The target is an alpha-1,6-glucosidase domain-containing protein from Bacteria, possibly shown here as a single domain; enzymes of this family cut the branch-point linkages of glucans such as starch and glycogen. The binder is a 78-residue minibinder. Binding effects and structures alike are computed from modelled complexes, and nothing here is measured.

Target sequence: NANIKPAPADIAYARDTFRDLLAIRSSSTLFRLRTAEDIKQRLRFFNTGPSQVPTVIAAHIDGKGYAGARFKSITYLINVDKVAQRITVDEEKGRNYQLHPVHTRMTAGDKRVASEAKYDKTTGTYVIPARSAVVFVEN

The site combines an oily surface with scattered positive charge. Helical residues F18, L21, L22, I24, F31 and I39 and strand residues L43, F45, I57, Y76 and I78 supply the nonpolar part. Target arginines R25, R32 and R131 lie around it, and a loop containing N47, Q52, V53, P54 and T55 forms one edge.

Starting binder sequence: ESFPAIVKRLLLEAVERVLSGESSPSGAARWFLATLREAYEEDPEVTRDEYRSLLRESDAFYLLLYGVFSEAFERRFS

Co-folded model of the target and the binder:
Amino acid sequence: NANIKPAPADIAYARDTFRDLLAIRSSSTLFRLRTAEDIKQRLRFFNTGPSQVPTVIAAHIDGKGYAGARFKSITYLINVDKVAQRITVDEEKGRNYQLHPVHTRMTAGDKRVASEAKYDKTTGTYVIPARSAVVFVEN
Amino acid sequence: ESFPAIVKRLLLEAVERVLSGESSPSGAARWFLATLREAYEEDPEVTRDEYRSLLRESDAFYLLLYGVFSEAFERRFS
């Protein structure tokens, strides 16, 4: 089973995806909220009730009026399942989201995000590739 | 409950430990890693590659969300 020993491409993938996450983190102070009060007011988790998709973390951070945010809001999703996942979050209808620019650069470590991650503003539905972390932003 | 679902549940429990004041962000991360390792060692169906892959995804969670909590709770624990 080739999956027991990491191949060179897997090492580069891990390095490049970690580099990308660092770039995303430094792009906005929303990944560095200063107070517990800011966190309570601005951070919301979705997909947590009894009918959740149990392998997707969905977190929204409201950026309106926050110094250094650079985005009106972000929604950050992690799919820990080995298959792509779809979730619908009514509260996420109508956002003017794009993928974070880091995901769409030529040097992106996870090429699947630009081509396979989806957001449908009409339904509030996200599609997230297997074993991926995806950040949507609204300017 | 699948192993990936366990990862999600433990990551969100780590968040609750920080928000409640039960744990520092770094303490919650250590608890998560130790707890997940125990679950891995007890489940013969989880391959090493799957475990390593899920650790990479948990790094994404902590890198992006840990920073959120670290600044907010820095004064309480330093």

In the starting model, binder helix 1 lies along the loop edge, with K8 hydrogen bonding there and L11, L12 and V15 packing on I57 and F45. Helix 3 supplies the center through A60, F61, L63 and L64, while E50 and S53 meet the target's R131. Helix 4 reaches F31, L33 and I39 through V68, F69 and F73. Each round below changes the parent sequence, meaning the best design so far.

Round 1 tests A60Y + G67F. In the parent, A60 on helix 3 packs on the target's L21, and its backbone hydrogen bonds to Y76; G67, in the loop before helix 4, only grazes R25, F31 and R32. Here's what A60Y + G67F does to this binder, as predicted: it lowers affinity by a large margin. The parent sequence is kept. The model finds no reliable placement for either new side chain. Both are much larger than the residues they replace, so crowding is a plausible cause.

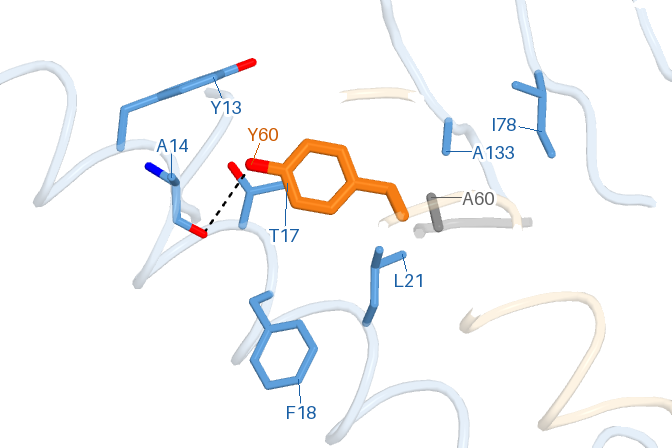
Close-up of A60Y, with the old side chain in gray, the new one in orange and target residues Y13, A14, T17, F18, L21, I78 and A133 in blue. Only one of the repeated predictions is pictured each time, with dashes for its possible hydrogen bonds; the discussion ignores those that don't recur across predictions.

Round 2 tests L63N + A72R. L63 on helix 3 packs on the target's F18, L21, L22 and R25 and makes a backbone hydrogen bond to R25; A72 on helix 4 packs on T35. Were the binder to take on L63N + A72R, the predicted result would be a loss of binding. The parent sequence stays in place. N63 keeps only F18, R72 finds no lasting partner, and A60 loses both its contacts. A polar amide probably suits this oily pocket poorly, though the pair is not separated.

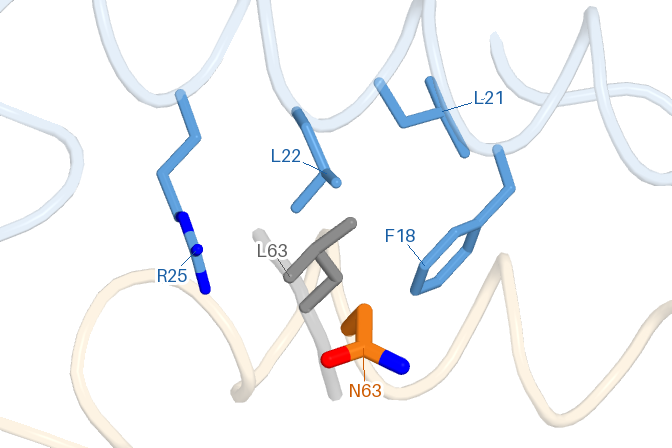
Close-up of L63N, with target residues F18, L21, L22 and R25 drawn.

Round 3 tests K8Y + R56E. The K8 side chain, on helix 1, hydrogen bonds to Q52 and to the backbone of N47, V53 and V56, and packs on P54, T55, V56 and I57. R56 on helix 3 makes only slight contact with A14. According to the prediction, K8Y + R56E makes the binder far worse at holding the target. The mutations are dropped. No trustworthy interface emerges, and a likely reason is that tyrosine cannot replace lysine's set of hydrogen bonds.

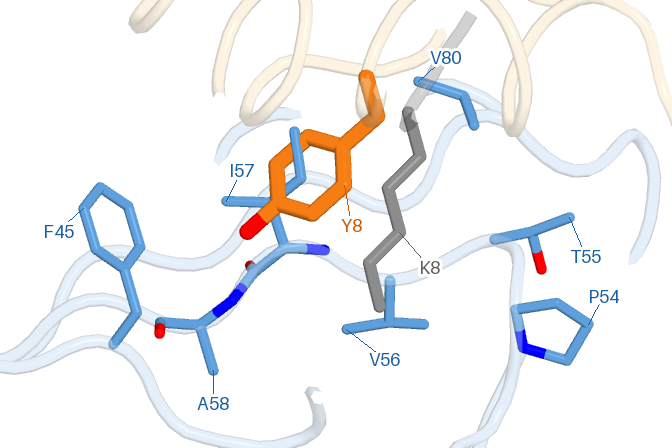
Close-up of K8Y, laid onto the earlier design's pose, with target residues F45, P54, T55, V56, I57, A58 and V80 drawn.

Round 4 tests L65I + E71W. L65, near the end of helix 3, packs on the target's L43 and F45; E71 on helix 4 lies near R32, L33 and R34 with little real contact. Our calculations indicate that L65I + E71W strongly disfavors complex formation with the target. The parent sequence is unchanged. The model cannot place the variant with confidence, so there are no new contacts to interpret. Tryptophan's bulk may contribute, but L65I could matter too.

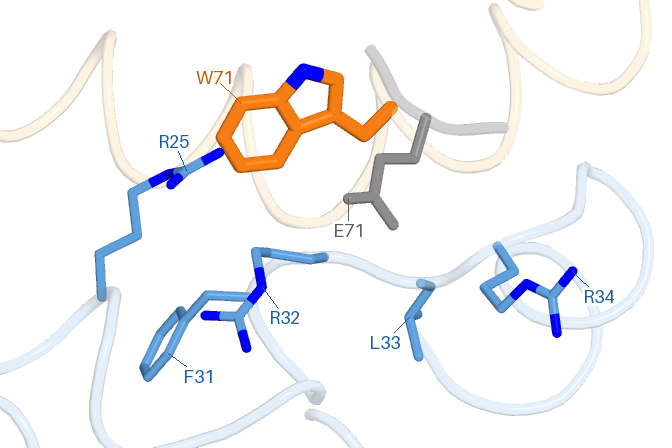
Close-up of E71W, laid onto the earlier design's pose, with target residues R25, F31, R32, L33 and R34 drawn.

Round 5 tests K8M + L63Q. It alters two well-connected positions: K8, with its hydrogen bonds to Q52 and the N47, V53 and V56 backbone, and L63, which packs among F18, L21, L22 and R25. K8M + L63Q is likely, relative to the parent sequence, highly detrimental to binding the target. Neither mutation is carried forward. Again the predicted interface is unreliable. Methionine is long enough to reach the loop but lacks lysine's charge and hydrogen-bonding ability, which may explain part of the loss.

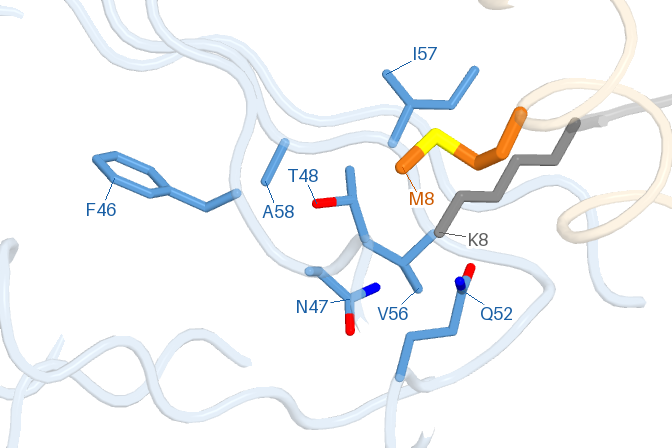
Close-up of K8M, laid onto the earlier design's pose, with target residues F46, N47, T48, Q52, V56, I57 and A58 drawn.

Round 6 tests A60R + V68K. A60 packs on L21 and hydrogen bonds to Y76 through its backbone; V68, at the start of helix 4, packs on F31 and L33 and shares a backbone-to-backbone hydrogen bond with F31. Here's what A60R + V68K does to this binder in the model: it lowers affinity. The parent sequence remains. R60 gains a hydrogen bond to T17 and still packs on L21, but K68 has no lasting contact, and L64, A72 and F73 each lose one. A large, charged arginine is probably a poor match for the space alanine fills.

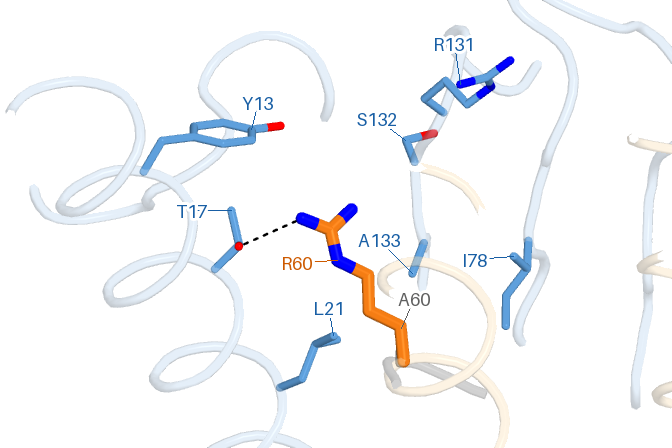
Close-up of A60R, with target residues Y13, T17, L21, I78, R131, S132 and A133 drawn.

Round 7 tests E71R + A72L. These are neighbors on helix 4: E71 skims R32, L33 and R34, and A72 packs on T35. Were the binder to take on E71R + A72L, the predicted result would be a severe loss of binding. The parent sequence holds. The whole pose shifts, R71 touches the target only lightly, and L72 has no stable contact. Farther away, the salt bridge from E50 to R131 disappears, as does A60's packing on L21. Leucine may be too large for alanine's place, forcing the shift.

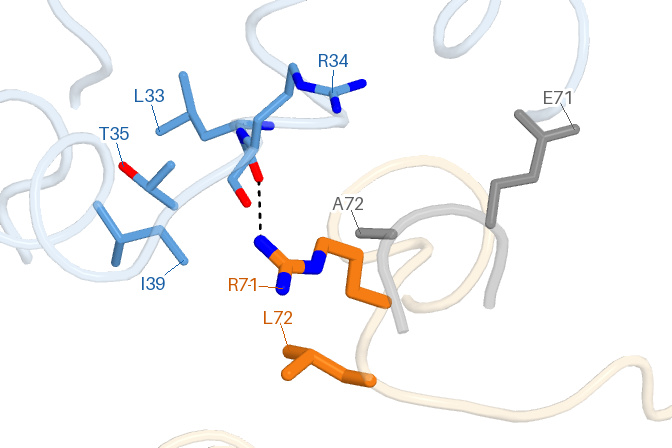
Close-up of E71R + A72L, with the old binder laid onto the new pose and target residues L33, R34, T35 and I39 drawn.

Round 8 tests S53I + E71S. S53 on helix 3 hydrogen bonds to the target's R131, while E71 sits loosely by R32, L33 and R34. According to the prediction, S53I + E71S makes the binder much worse at holding the target. Both mutations are set aside. I53 still packs on R131 and S71 packs on R32, yet the E50 salt bridge to R131 is gone. Isoleucine offers R131 neither a hydrogen bond nor a charge, a likely handicap, although E71S may share the blame.

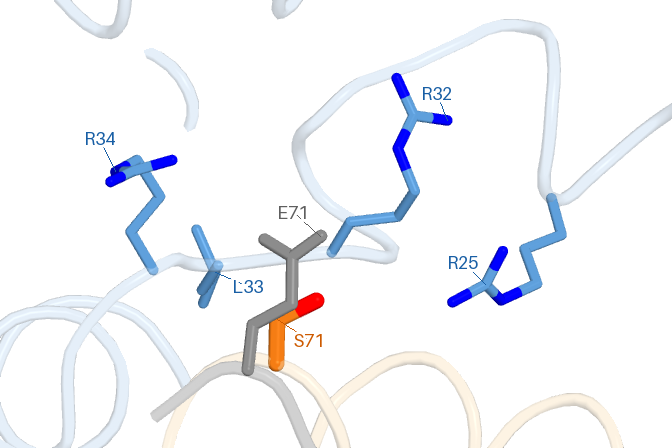
Close-up of E71S, with target residues R25, R32, L33 and R34 drawn.

Round 9 tests L63T + E71R. L63 packs on F18, L21, L22 and R25, with a backbone hydrogen bond to R25; E71 has only light contact with R32, L33 and R34. Our calculations indicate that L63T + E71R is about neutral toward complex formation with the target. With no gain predicted, the parent sequence is retained. T63 keeps F18, L21 and the backbone hydrogen bond. R71 packs on R34 but places like charge near R32. Threonine's small, partly nonpolar side chain probably preserves enough of the packing.

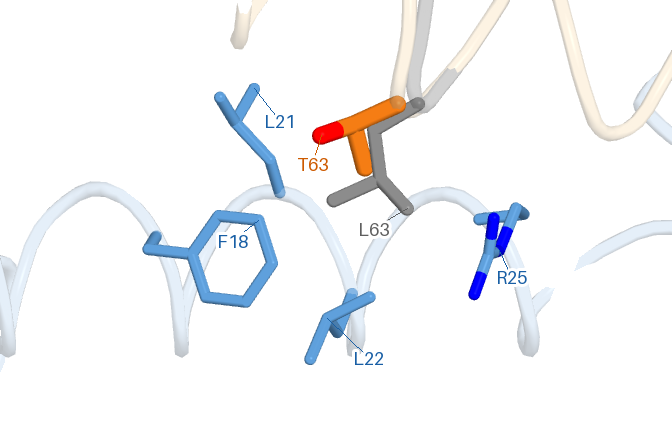
Close-up of L63T, with target residues F18, L21, L22 and R25 drawn.

Round 10 tests E50L + F73L. E50, at the start of the helix 3 contact surface, forms a salt bridge with the target's R131; F73 on helix 4 packs on A36 and I39. E50L + F73L is likely, relative to the parent sequence, strongly detrimental to binding the target. The parent sequence carries on. The model offers no dependable pose. Leucine cannot form a salt bridge with R131, which may account for some of the loss, but the effect of F73L is not isolated.

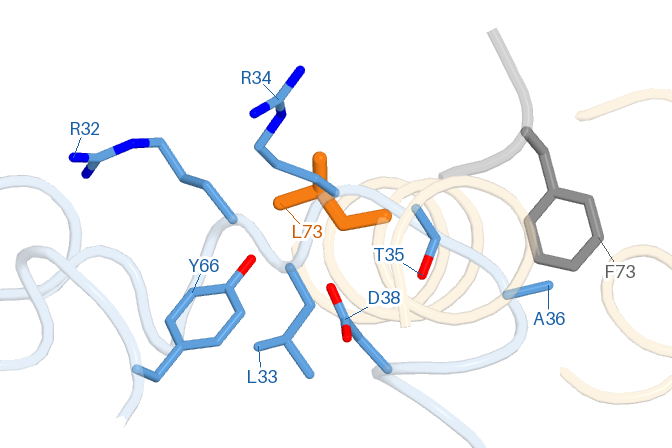
Close-up of F73L, laid onto the earlier design's pose, with target residues R32, L33, R34, T35, A36, D38 and Y66 drawn.

Round 11 tests K8A + G67Y. K8 is the helix 1 lysine bonded to Q52 and the loop backbone; G67 is the loop glycine that brushes R25, F31 and R32. Here's what K8A + G67Y does to this binder according to the model: it lowers affinity sharply. Neither mutation is adopted. The predicted placement is not credible enough to read contacts from. Alanine is too short and nonpolar to do lysine's work, a probable contributor alongside the bulky tyrosine.

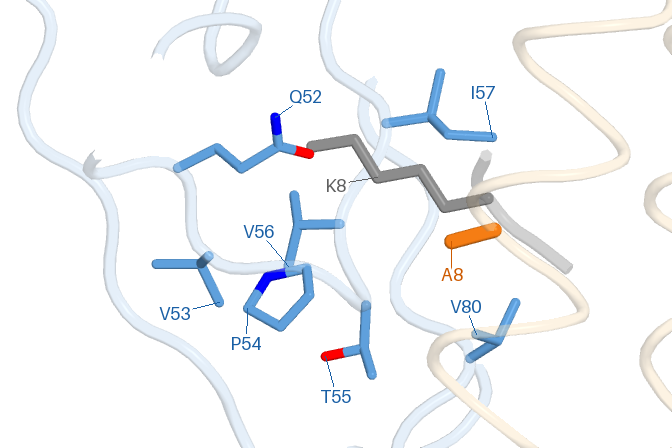
Close-up of K8A, with target residues Q52, V53, P54, T55, V56, I57 and V80 drawn.

Round 12 tests K8T + R56V. The same K8 hydrogen bonds are at stake, together with R56's faint contact with A14. Were the binder to take on K8T + R56V, the predicted result would be a heavy loss of binding. The parent sequence persists. No convincing interface is modelled. Threonine is polar but much shorter than lysine and uncharged, so it probably cannot recover the same bonds.

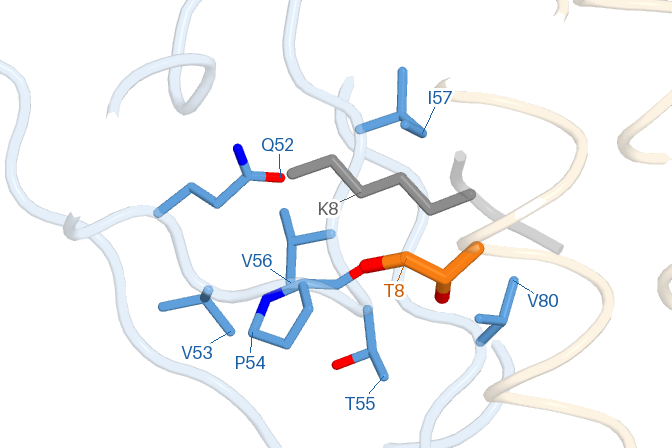
Close-up of K8T, with target residues Q52, V53, P54, T55, V56, I57 and V80 drawn.

Round 13 tests E71G + A72L. E71 lies near R32, L33 and R34 without firm contact, and A72 packs on T35. According to the prediction, E71G + A72L makes the binder far worse at holding the target. The parent sequence is still the reference. The model settles on no reliable pose. As in round 7, leucine's extra size at position 72 is a reasonable suspect, though glycine may also loosen the helix.

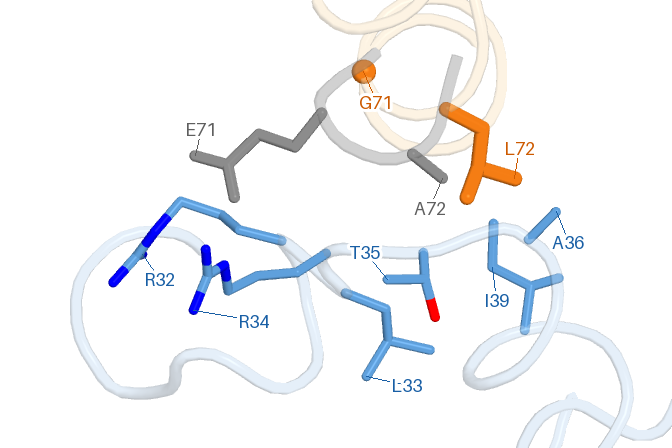
Close-up of A72L + E71G, laid onto the earlier design's pose, with target residues R32, L33, R34, T35, A36 and I39 drawn.

Round 14 tests Y66G + V68D. Y66, in the loop between helices 3 and 4, has no stable target contact; V68 packs on F31 and L33 and hydrogen bonds backbone-to-backbone with F31. Our calculations indicate that Y66G + V68D favors complex formation with the target. Both mutations enter the new parent sequence. G66 just touches R25 and F31, and D68 has no lasting contact. Elsewhere, E57 gains V80 and F61 gains F45, while K8 loses P54 and A60 loses its hydrogen bond to Y76. These mixed changes do not clearly explain the gain; an acid may simply suit this arginine-rich neighborhood.

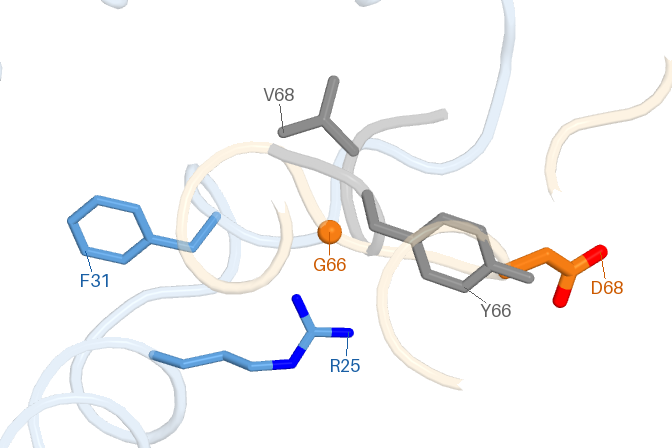
Close-up of V68D + Y66G, with the old binder laid onto the new pose and target residues R25 and F31 drawn.

Round 15 tests L11E + E57Q on that new parent. L11 on helix 1 packs on the target's I57; E57 on helix 3 packs on V80, R131 and S132. L11E + E57Q is likely, relative to the parent sequence, detrimental to binding the target. The round 14 sequence stays the parent. Q57 keeps its packing and adds a hydrogen bond to the S132 backbone, while E11 still packs on I57. Setting a charged side chain against isoleucine is the likelier cost, but the two mutations are not tested apart.

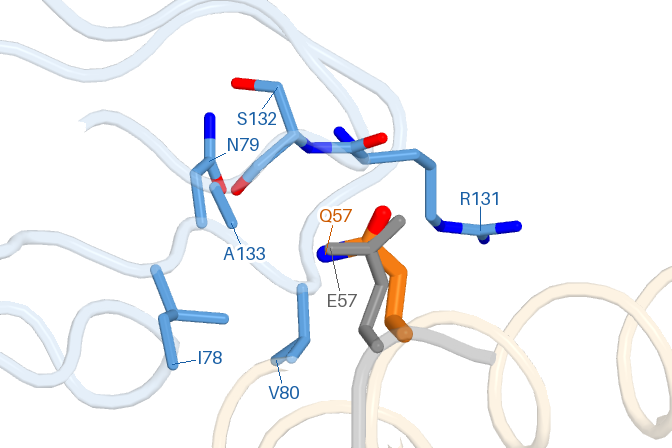
Close-up of E57Q, with target residues I78, N79, V80, R131, S132 and A133 drawn.

Round 16 tests S53E + E57L. S53 hydrogen bonds to R131, and E57 packs on V80, R131 and S132. Here's what S53E + E57L does to this binder, by prediction: it raises affinity. The pair joins the parent sequence. E53 forms a salt bridge with R131, L57 keeps its earlier packing and adds I78, and E50 now packs on R131 as well. The likely benefit is better matching, acid to arginine and nonpolar to nonpolar, with each mutation's share unknown.

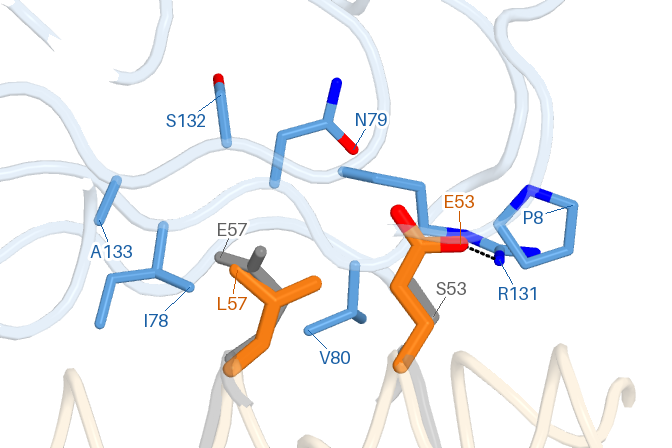
Close-up of E57L + S53E, with target residues P8, I78, N79, V80, R131, S132 and A133 drawn.

The best design overall is therefore the round 16 sequence, which carries Y66G, V68D, S53E and E57L. It is predicted to bind better than the starting design, through an interface modelled with confidence.

Final binder sequence: ESFPAIVKRLLLEAVERVLSGESSPSGAARWFLATLREAYEEDPEVTRDEYRELLRLSDAFYLLLGGDFSEAFERRFS

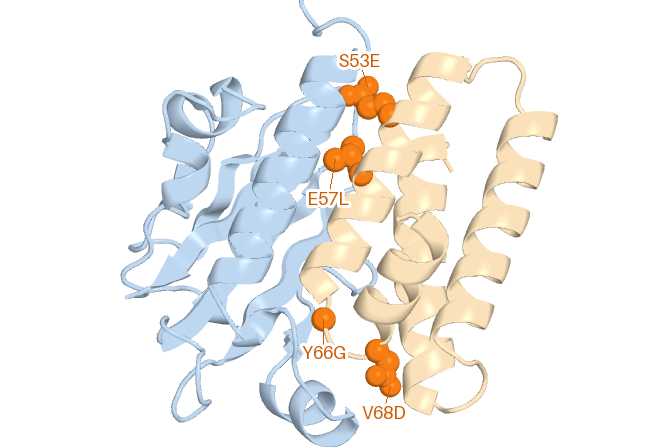
The whole final complex, with the target in pale blue, the binder in pale orange and the side chains that differ from the start as orange spheres.

Taken together, the predictions favor a binder that matches this target's oily center with nonpolar side chains and its arginines with acids. On helix 1, lysine at position 8 is the clearest choice for the N47–V56 loop: tyrosine, methionine, alanine and threonine all come with large predicted losses, though always beside a second mutation. L11, L12 and V15 supply nonpolar packing on I57 and F45, and a charge at position 11 looks unwise.

On helix 3, acids at positions 50 and 53 suit the target's R131, while leucine at position 57 suits I78 and V80. Position 60 favors a small residue, since tyrosine and arginine both accompany losses. Position 63 favors leucine, tolerates threonine, and appears less suited to asparagine or glutamine. F61 and L64 pack at the center and are never varied, so their importance is inferred from contacts alone.

Around helix 4, keeping glycine at position 67 and alanine at position 72 is the safer course, because larger residues there always appear in losing pairs. Aspartate at position 68 appears in a gain and lysine in a loss, but neither is isolated. Position 71 remains unsettled: arginine is tolerated in one pairing and fails in another. The things to avoid are bulk where the helices sit close, polar groups against the oily center, and the loss of partners for R131.